# Reading substitutions in a minibinder for a bacterial nucleoid-associated protein

The target is a bacterial nucleoid-associated protein with the sequence: MFNPFKTFGDLKSMRDQAIKMQQALAQEEVVVEKNGVKVVMSGDQKIKELTIDGQEHHRAKDAIAEAIKKSQEIAAKKLTEISGGLQGLMGGGGSGQ

The starting minibinder has the sequence: SLEQNIEDAEEIIEIVSTLISIAQDLARISGGRAARALRRGIRDLKAHRARTIEYYRELRALQ

This is the structural model for those sequences.
Amino acid sequence: MFNPFKTFGDLKSMRDQAIKMQQALAQEEVVVEKNGVKVVMSGDQKIKELTIDGQEHHRAKDAIAEAIKKSQEIAAKKLTEISGGLQGLMGGGGSGQ
Amino acid sequence: SLEQNIEDAEEIIEIVSTLISIAQDLARISGGRAARALRRGIRDLKAHRARTIEYYRELRALQ
């Protein structure tokens, strides 16, 4: 028996918990130092710092950040294509959301 | 009331859409078993949203 309101409070709680986890990941830092290169990245894969021999390299940092973002967009597009196609084949009907 | 149920259905759709977006972001940065579990959860959330949208349309037809 489907009643969308039966889980309403649980869905609100799940959203709040998911937002908190996302924020916690954003505050985690990964530091890698190698051969005079230092990279600082957040737990959700946002690059925060790129220094080479103690010098900030903002253009390189921004280019790498853009490449990461584009890679994530490709993954999202491919995931949507697989999920929508499978649902359509099985008669789920929700592929065009 | 009918109006309240319509408003609640709209809010559920919005909440589930937010959950799907966050789960997709987590799946993109995850690997292996965690990514597979997140993709299954996304599928289930999309199914719940589709059923809620159908329910919402039925409520609007009663207006």

All structures here are computed rather than measured, as is every verdict on whether a substitution strengthens, weakens or maintains binding.

## 1. I15Q

What happens when I15Q places a polar amide in the binder's first helix? The substitution is predicted to be deleterious. Binder I15 nestles among target F8, L11, K12 and R15, whereas the variant cannot be placed on the target with confidence. Lysine and arginine have long hydrocarbon stems, so this patch is greasier than its charges suggest and probably suits isoleucine better than glutamine. The starting sequence remains the working design, the one on which the next variant is built.

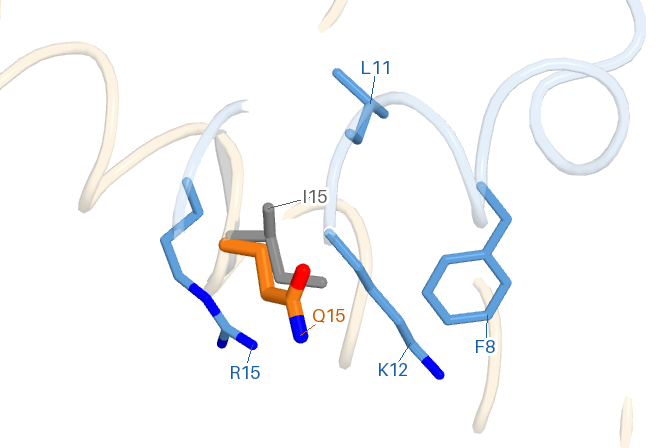
I15Q is overlaid on the earlier design's pose, with the old side chain gray, the new one orange, and target F8, L11, K12 and R15 blue. Each close-up shows one of several predicted models, with close polar atoms joined by dashes; the text goes by what most predictions agree on, which may be fewer bonds.

## 2. N5R and R39A

How does the binder respond to N5R in its first helix together with R39A in its second? The pair is predicted to be neutral. Binder residue 5 lies against target F5 as either asparagine or arginine. At binder position 39, arginine rests on target L79, while alanine only grazes S83. Neither original side chain seems essential, although opposing effects could cancel. Neither substitution is kept.

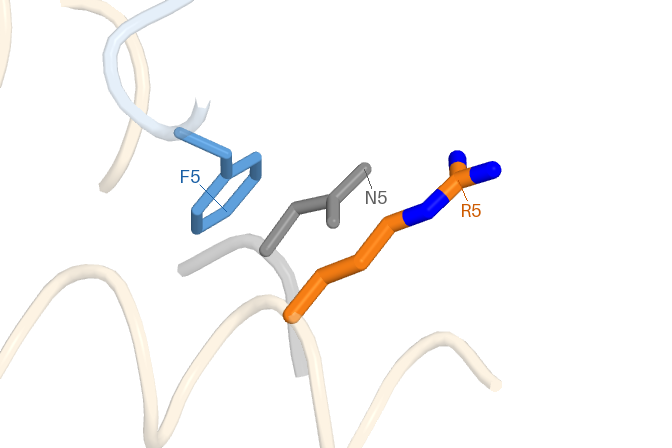
N5R is shown beside target F5.

## 3. T52A

Does it matter if T52A shortens a side chain in the second helix? It does, and affinity is expected to fall. Binder T52 sits against target P4, and with alanine no reliable bound arrangement emerges. Alanine generally favors helices, so the likelier cost is lost coverage of the proline ring. The working design retains T52.

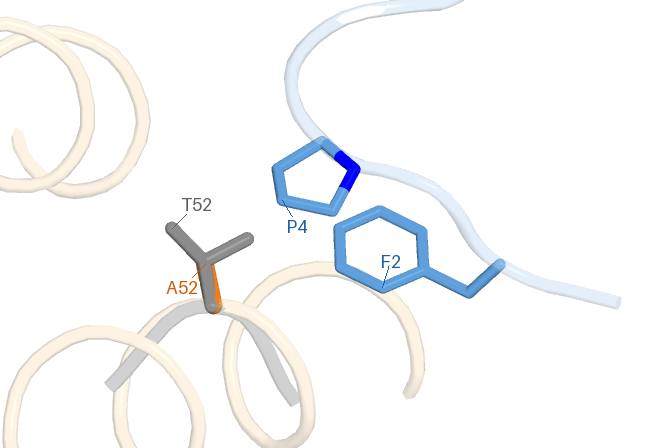
T52A appears with target F2 and P4.

## 4. I29R

What does I29R do, late in the first helix? It is expected to reduce affinity. Binder I29 leans on D44 and Q45 in a target loop. An arginine might seem a natural partner for that aspartate, but the variant yields no trustworthy complex to support a salt bridge. The site may prefer a compact nonpolar group to a long charged one, and I29 stays.

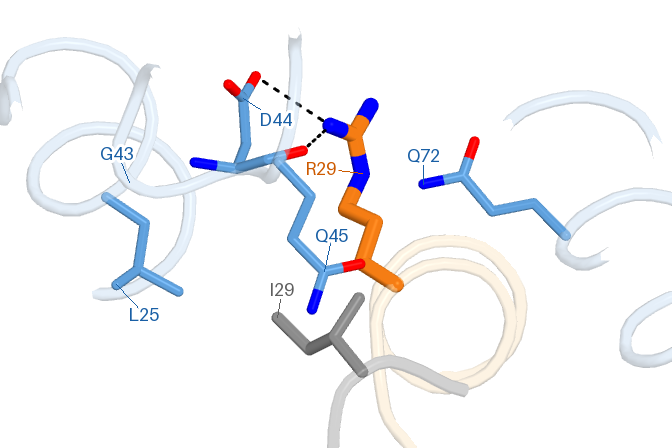
I29R is drawn among target L25, G43, D44, Q45 and Q72.

## 5. V16K

Can the first helix take a lysine through V16K? The prediction is that this is deleterious. Binder V16 makes a hydrophobic contact with target L11, and the lysine variant's placement is uncertain. Burying a charge against leucine would cost hydration and offer no pairing in return, which plausibly explains the result. Valine is retained.

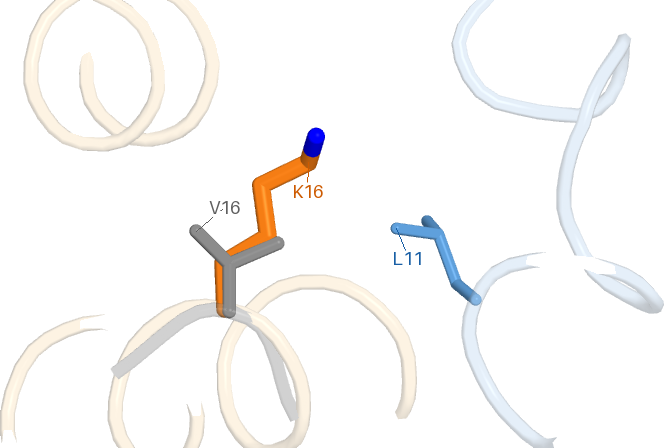
V16K is shown next to target L11.

## 6. I15L and L26Q

What follows from combining I15L and L26Q, both in the first helix? Together they are expected to reduce affinity. In the working design, I15 fits among target F8, L11, K12 and R15, while L26 brushes target M21 and L25. The variant has no well-defined binding mode. Leucine's different branching could spoil the fit, or glutamine could be too polar for its surroundings, but the two effects cannot be separated. Both substitutions are dropped.

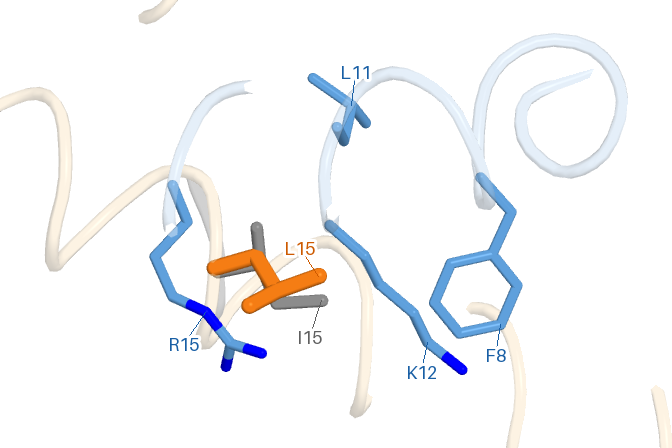
I15L is overlaid on the earlier design's pose, with target F8, L11, K12 and R15.

## 7. L19M

Is one hydrophobic residue as good as another when L19M alters the middle of the first helix? Not here, since the substitution is predicted to be deleterious. Binder L19 lies against target M14 and R15, and the methionine variant does not settle convincingly on the target. An unbranched, flexible side chain may fill this space less snugly and cost more to hold still. L19 remains.

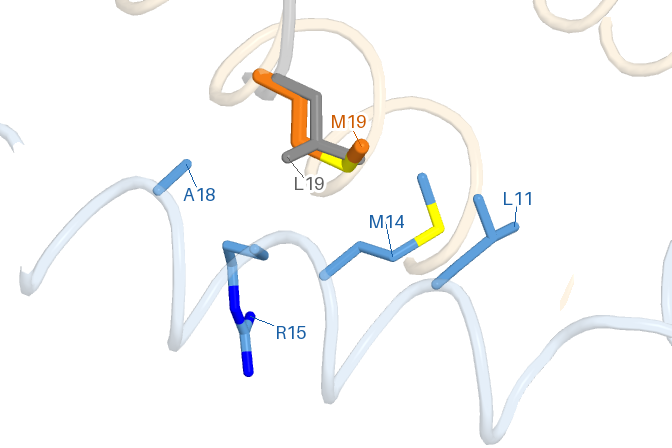
L19M appears with target L11, M14, R15 and A18.

## 8. L19T

How does L19T fare at the same position? It too is expected to reduce affinity. No dependable complex shows what becomes of leucine's contacts with target M14 and R15. Threonine is branched, but it is also smaller and carries a hydroxyl, so it probably supplies too little nonpolar surface. The working design is unchanged.

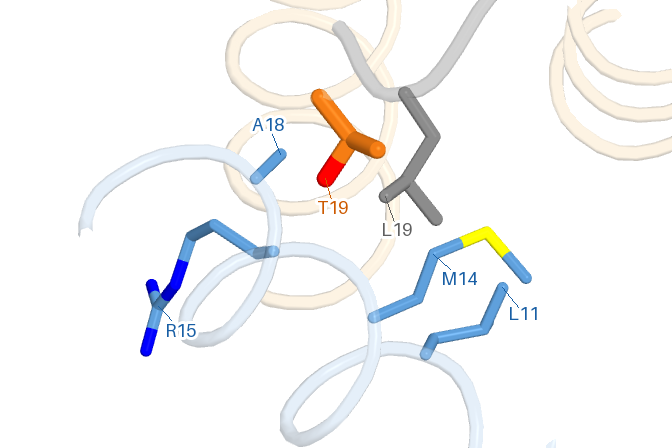
L19T is drawn beside target L11, M14, R15 and A18.

## 9. R28A

What comes of trimming a long side chain from the first helix with R28A? The substitution is predicted to be beneficial. Binder R28 stretches across Q72, A75 and A76 on a target helix. Alanine keeps only the contact with Q72, but its binder neighbor I29 now reaches Q72 as well. Arginine's charged tip may be poorly suited to an alanine-rich surface, so touching more of the target need not mean fitting it better. R28A enters the working design.

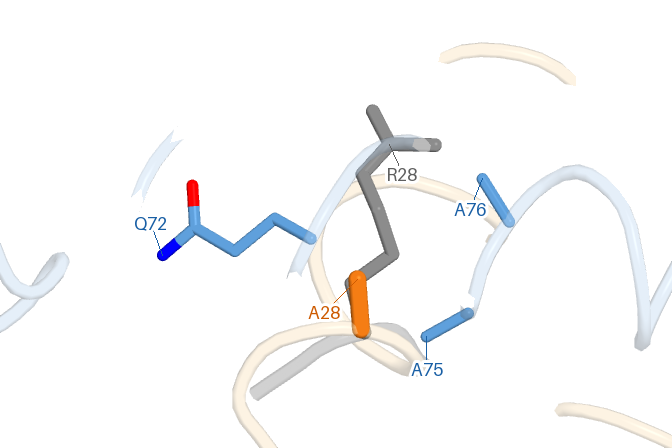
R28A is shown with target Q72, A75 and A76.

## 10. L19I

Does moving a side chain's branch point with L19I make a difference? The variant is predicted to be neutral. Isoleucine preserves the contacts with target M14 and R15 and adds target L11, without an evident advantage. Set beside methionine and threonine, it suggests that binder position 19 needs a branched, fully nonpolar residue of about leucine's size. The working design keeps L19.

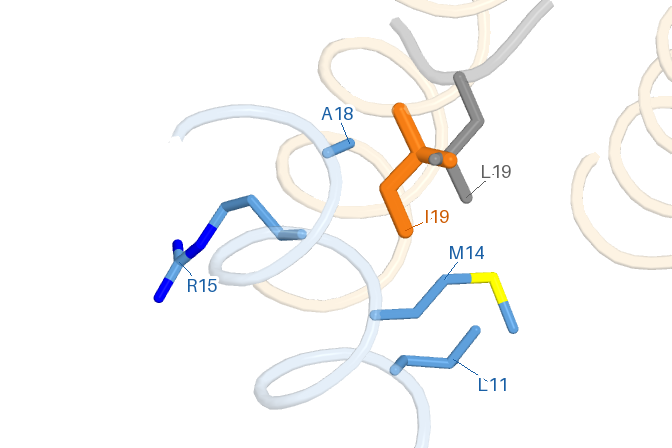
L19I appears among target L11, M14, R15 and A18.

## 11. L26V and R39I

What if L26V in the first helix accompanies R39I in the second? This pair is expected to reduce affinity sharply. Beforehand, binder L26 lightly touches target M21 and L25, and binder R39 lies on target L79. Afterward, the complex is too uncertain to read. Both new residues branch close to the backbone, which can strain a helix, but this variant alone cannot assign blame. Neither is carried forward.

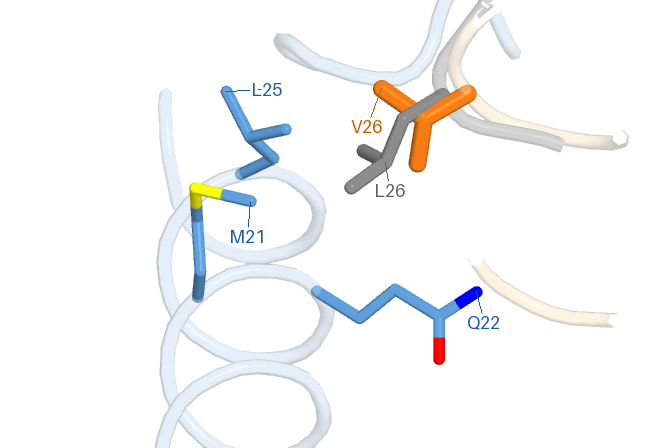
L26V is overlaid on the earlier design's pose, with target M21, Q22 and L25.

## 12. R39I

What does R39I do by itself? It is predicted to be strongly deleterious. The arrangement with binder R39 against target L79 gives way to one with no reliable placement. R39I is therefore enough to produce a loss like the previous one, leaving the effect of L26V unknown. The contacts do not explain why isoleucine fares so badly in this sequence, when alanine is tolerated alongside N5R. The variant is set aside.

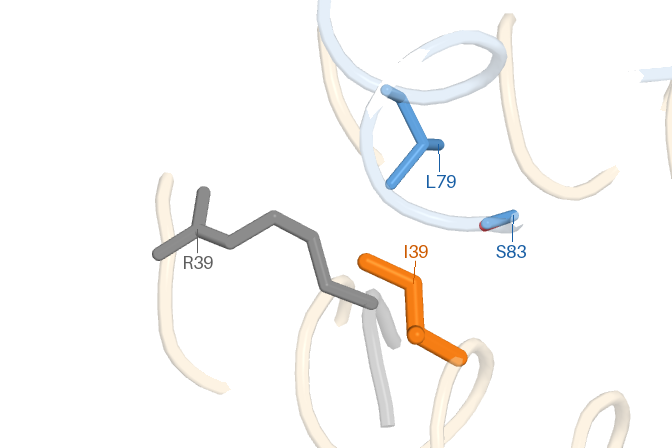
R39I is shown near target L79 and S83.

## 13. Y55F

How much does a hydroxyl matter when Y55F removes it from the second helix? Its removal is expected to enhance affinity. Binder Y55 meets target P4 and F5, and phenylalanine holds both while also reaching target F2. Binder T52 gains a contact with F2 too. A purely nonpolar ring probably settles more easily into this cluster of proline and phenylalanines, with no hydroxyl to keep hydrated. Y55F joins R28A in the working design.

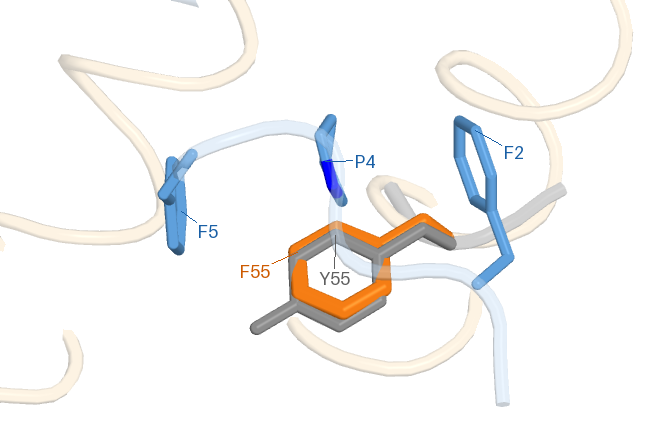
Y55F is drawn with target F2, P4 and F5.

## 14. A23Y and R39I

What happens when R39I is paired with A23Y in the first helix? The combination is predicted to be beneficial. Binder A23 has no steady contact with the target, while tyrosine just skims target M14 and A18. Binder I39 keeps arginine's contact with target L79, and it also touches target S83 and forms a backbone hydrogen bond with it. Elsewhere, binder A28 gains target A76 and binder I42 gains S83, while binder D25 loses its hydrogen bond to target Q22.

Both A23Y and Y55F distinguish this sequence from variant 12, so the reversal cannot be credited to Y23 alone, and its faint contacts do little to explain it. The effect of R39I evidently depends on the rest of the binder. Both substitutions pass into the working design.

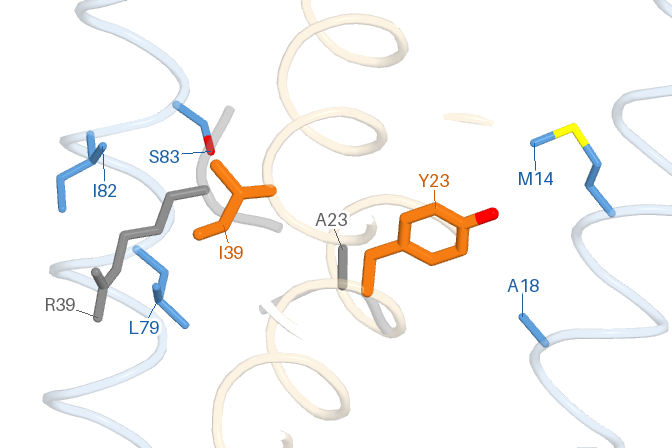
R39I and A23Y appear with target M14, A18, L79, I82 and S83.

## 15. D8N and I15W

Can the first helix accommodate D8N and I15W together? A large drop in affinity is expected. Binder D8 lies along target F5 and F8, and binder I15 occupies the patch formed by target F8, L11, K12 and R15. No credible complex is obtained for the variant. Tryptophan may be too bulky, in keeping with the poor showing of the other variants that replace I15, though losing the charge of D8 could also contribute. Neither substitution is adopted.

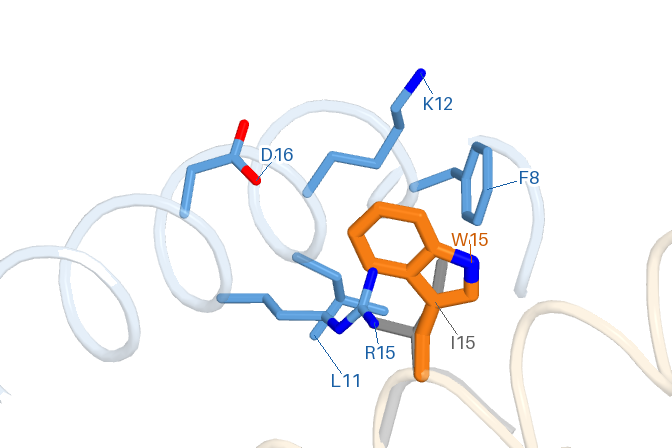
I15W is shown among target F8, L11, K12, R15 and D16.

## 16. A28L

What is the effect of restoring bulk with A28L? It is predicted to be neutral. In the current working design, A28 touches target A75 and A76, and leucine extends this to Q72. Binder D25 regains its hydrogen bond to target Q22, but binder Q24 loses one to target T80. Binder I29 and I42 also part from target Q72 and S83, respectively. These shifts may offset one another, and the tolerance of leucine hints that arginine's drawback is its charge or reach more than bulk alone. A28 stays.

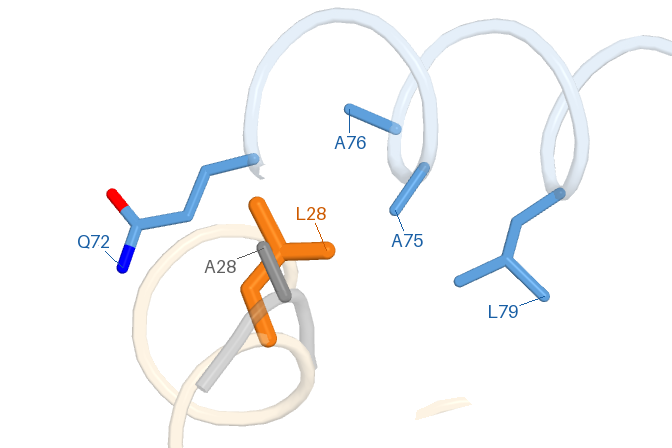
A28L is drawn beside target Q72, A75, A76 and L79.

## 17. I29S

How does a small polar residue perform with I29S? The substitution is predicted to be deleterious. Binder I29 contacts target D44, Q45 and Q72, whereas serine retains only Q45, with which it makes a backbone hydrogen bond. That bond apparently does not repay the loss of isoleucine's broader packing between the target's loop and helix. The working design keeps I29.

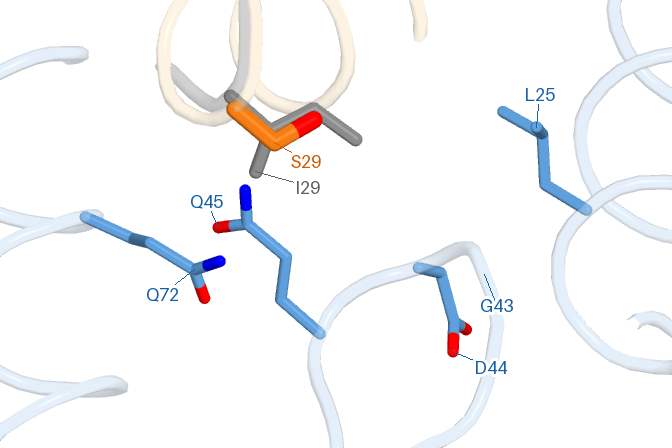
I29S appears with target L25, G43, D44, Q45 and Q72.

## What the target asks of a binder

The best design overall is variant 14, which carries A23Y, R28A, R39I and Y55F and is predicted to bind far better than the start.

Its sequence is: SLEQNIEDAEEIIEIVSTLISIYQDLAAISGGRAARALIRGIRDLKAHRARTIEFYRELRALQ

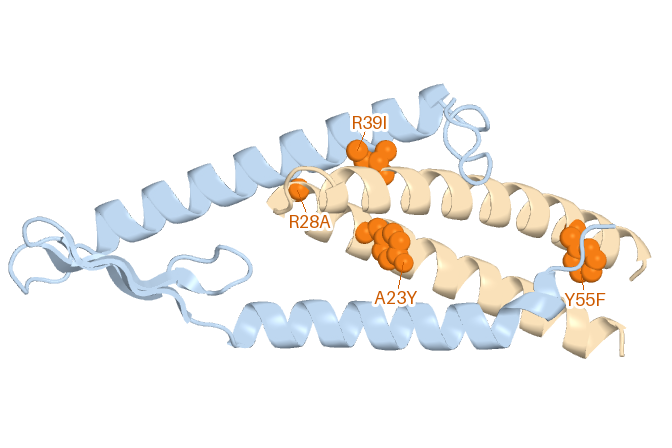
The whole final complex is shown with the target pale blue, the binder pale orange, and the side chains that differ from the start as orange spheres.

The predictions favor a stripe of branched hydrophobic residues along the binder's first helix. I12, I15, V16, L19, I22 and L26 follow the target's helical surface from P4 to Q22, although I12 and I22 are never varied. Position 15 does best with isoleucine, position 16 prefers valine to lysine, and position 19 accepts leucine or isoleucine. Farther along, alanine or leucine suits position 28 opposite target A75 and A76, and I29 spans target D44, Q45 and Q72.

On the second helix, the predictions favor T52 over alanine against target P4, and F55 over tyrosine against target F2, P4 and F5. Binder I39, which meets target L79 and S83, is favored only in the sequence that also holds Y23 and F55, so those residues are best kept together.

The predictions argue against charged side chains at binder positions 16, 28 and 29, polar ones at 15, 19 and 29, and methionine at 19. Across this interface, they reward closely fitting nonpolar side chains more consistently than an added contact or hydrogen bond.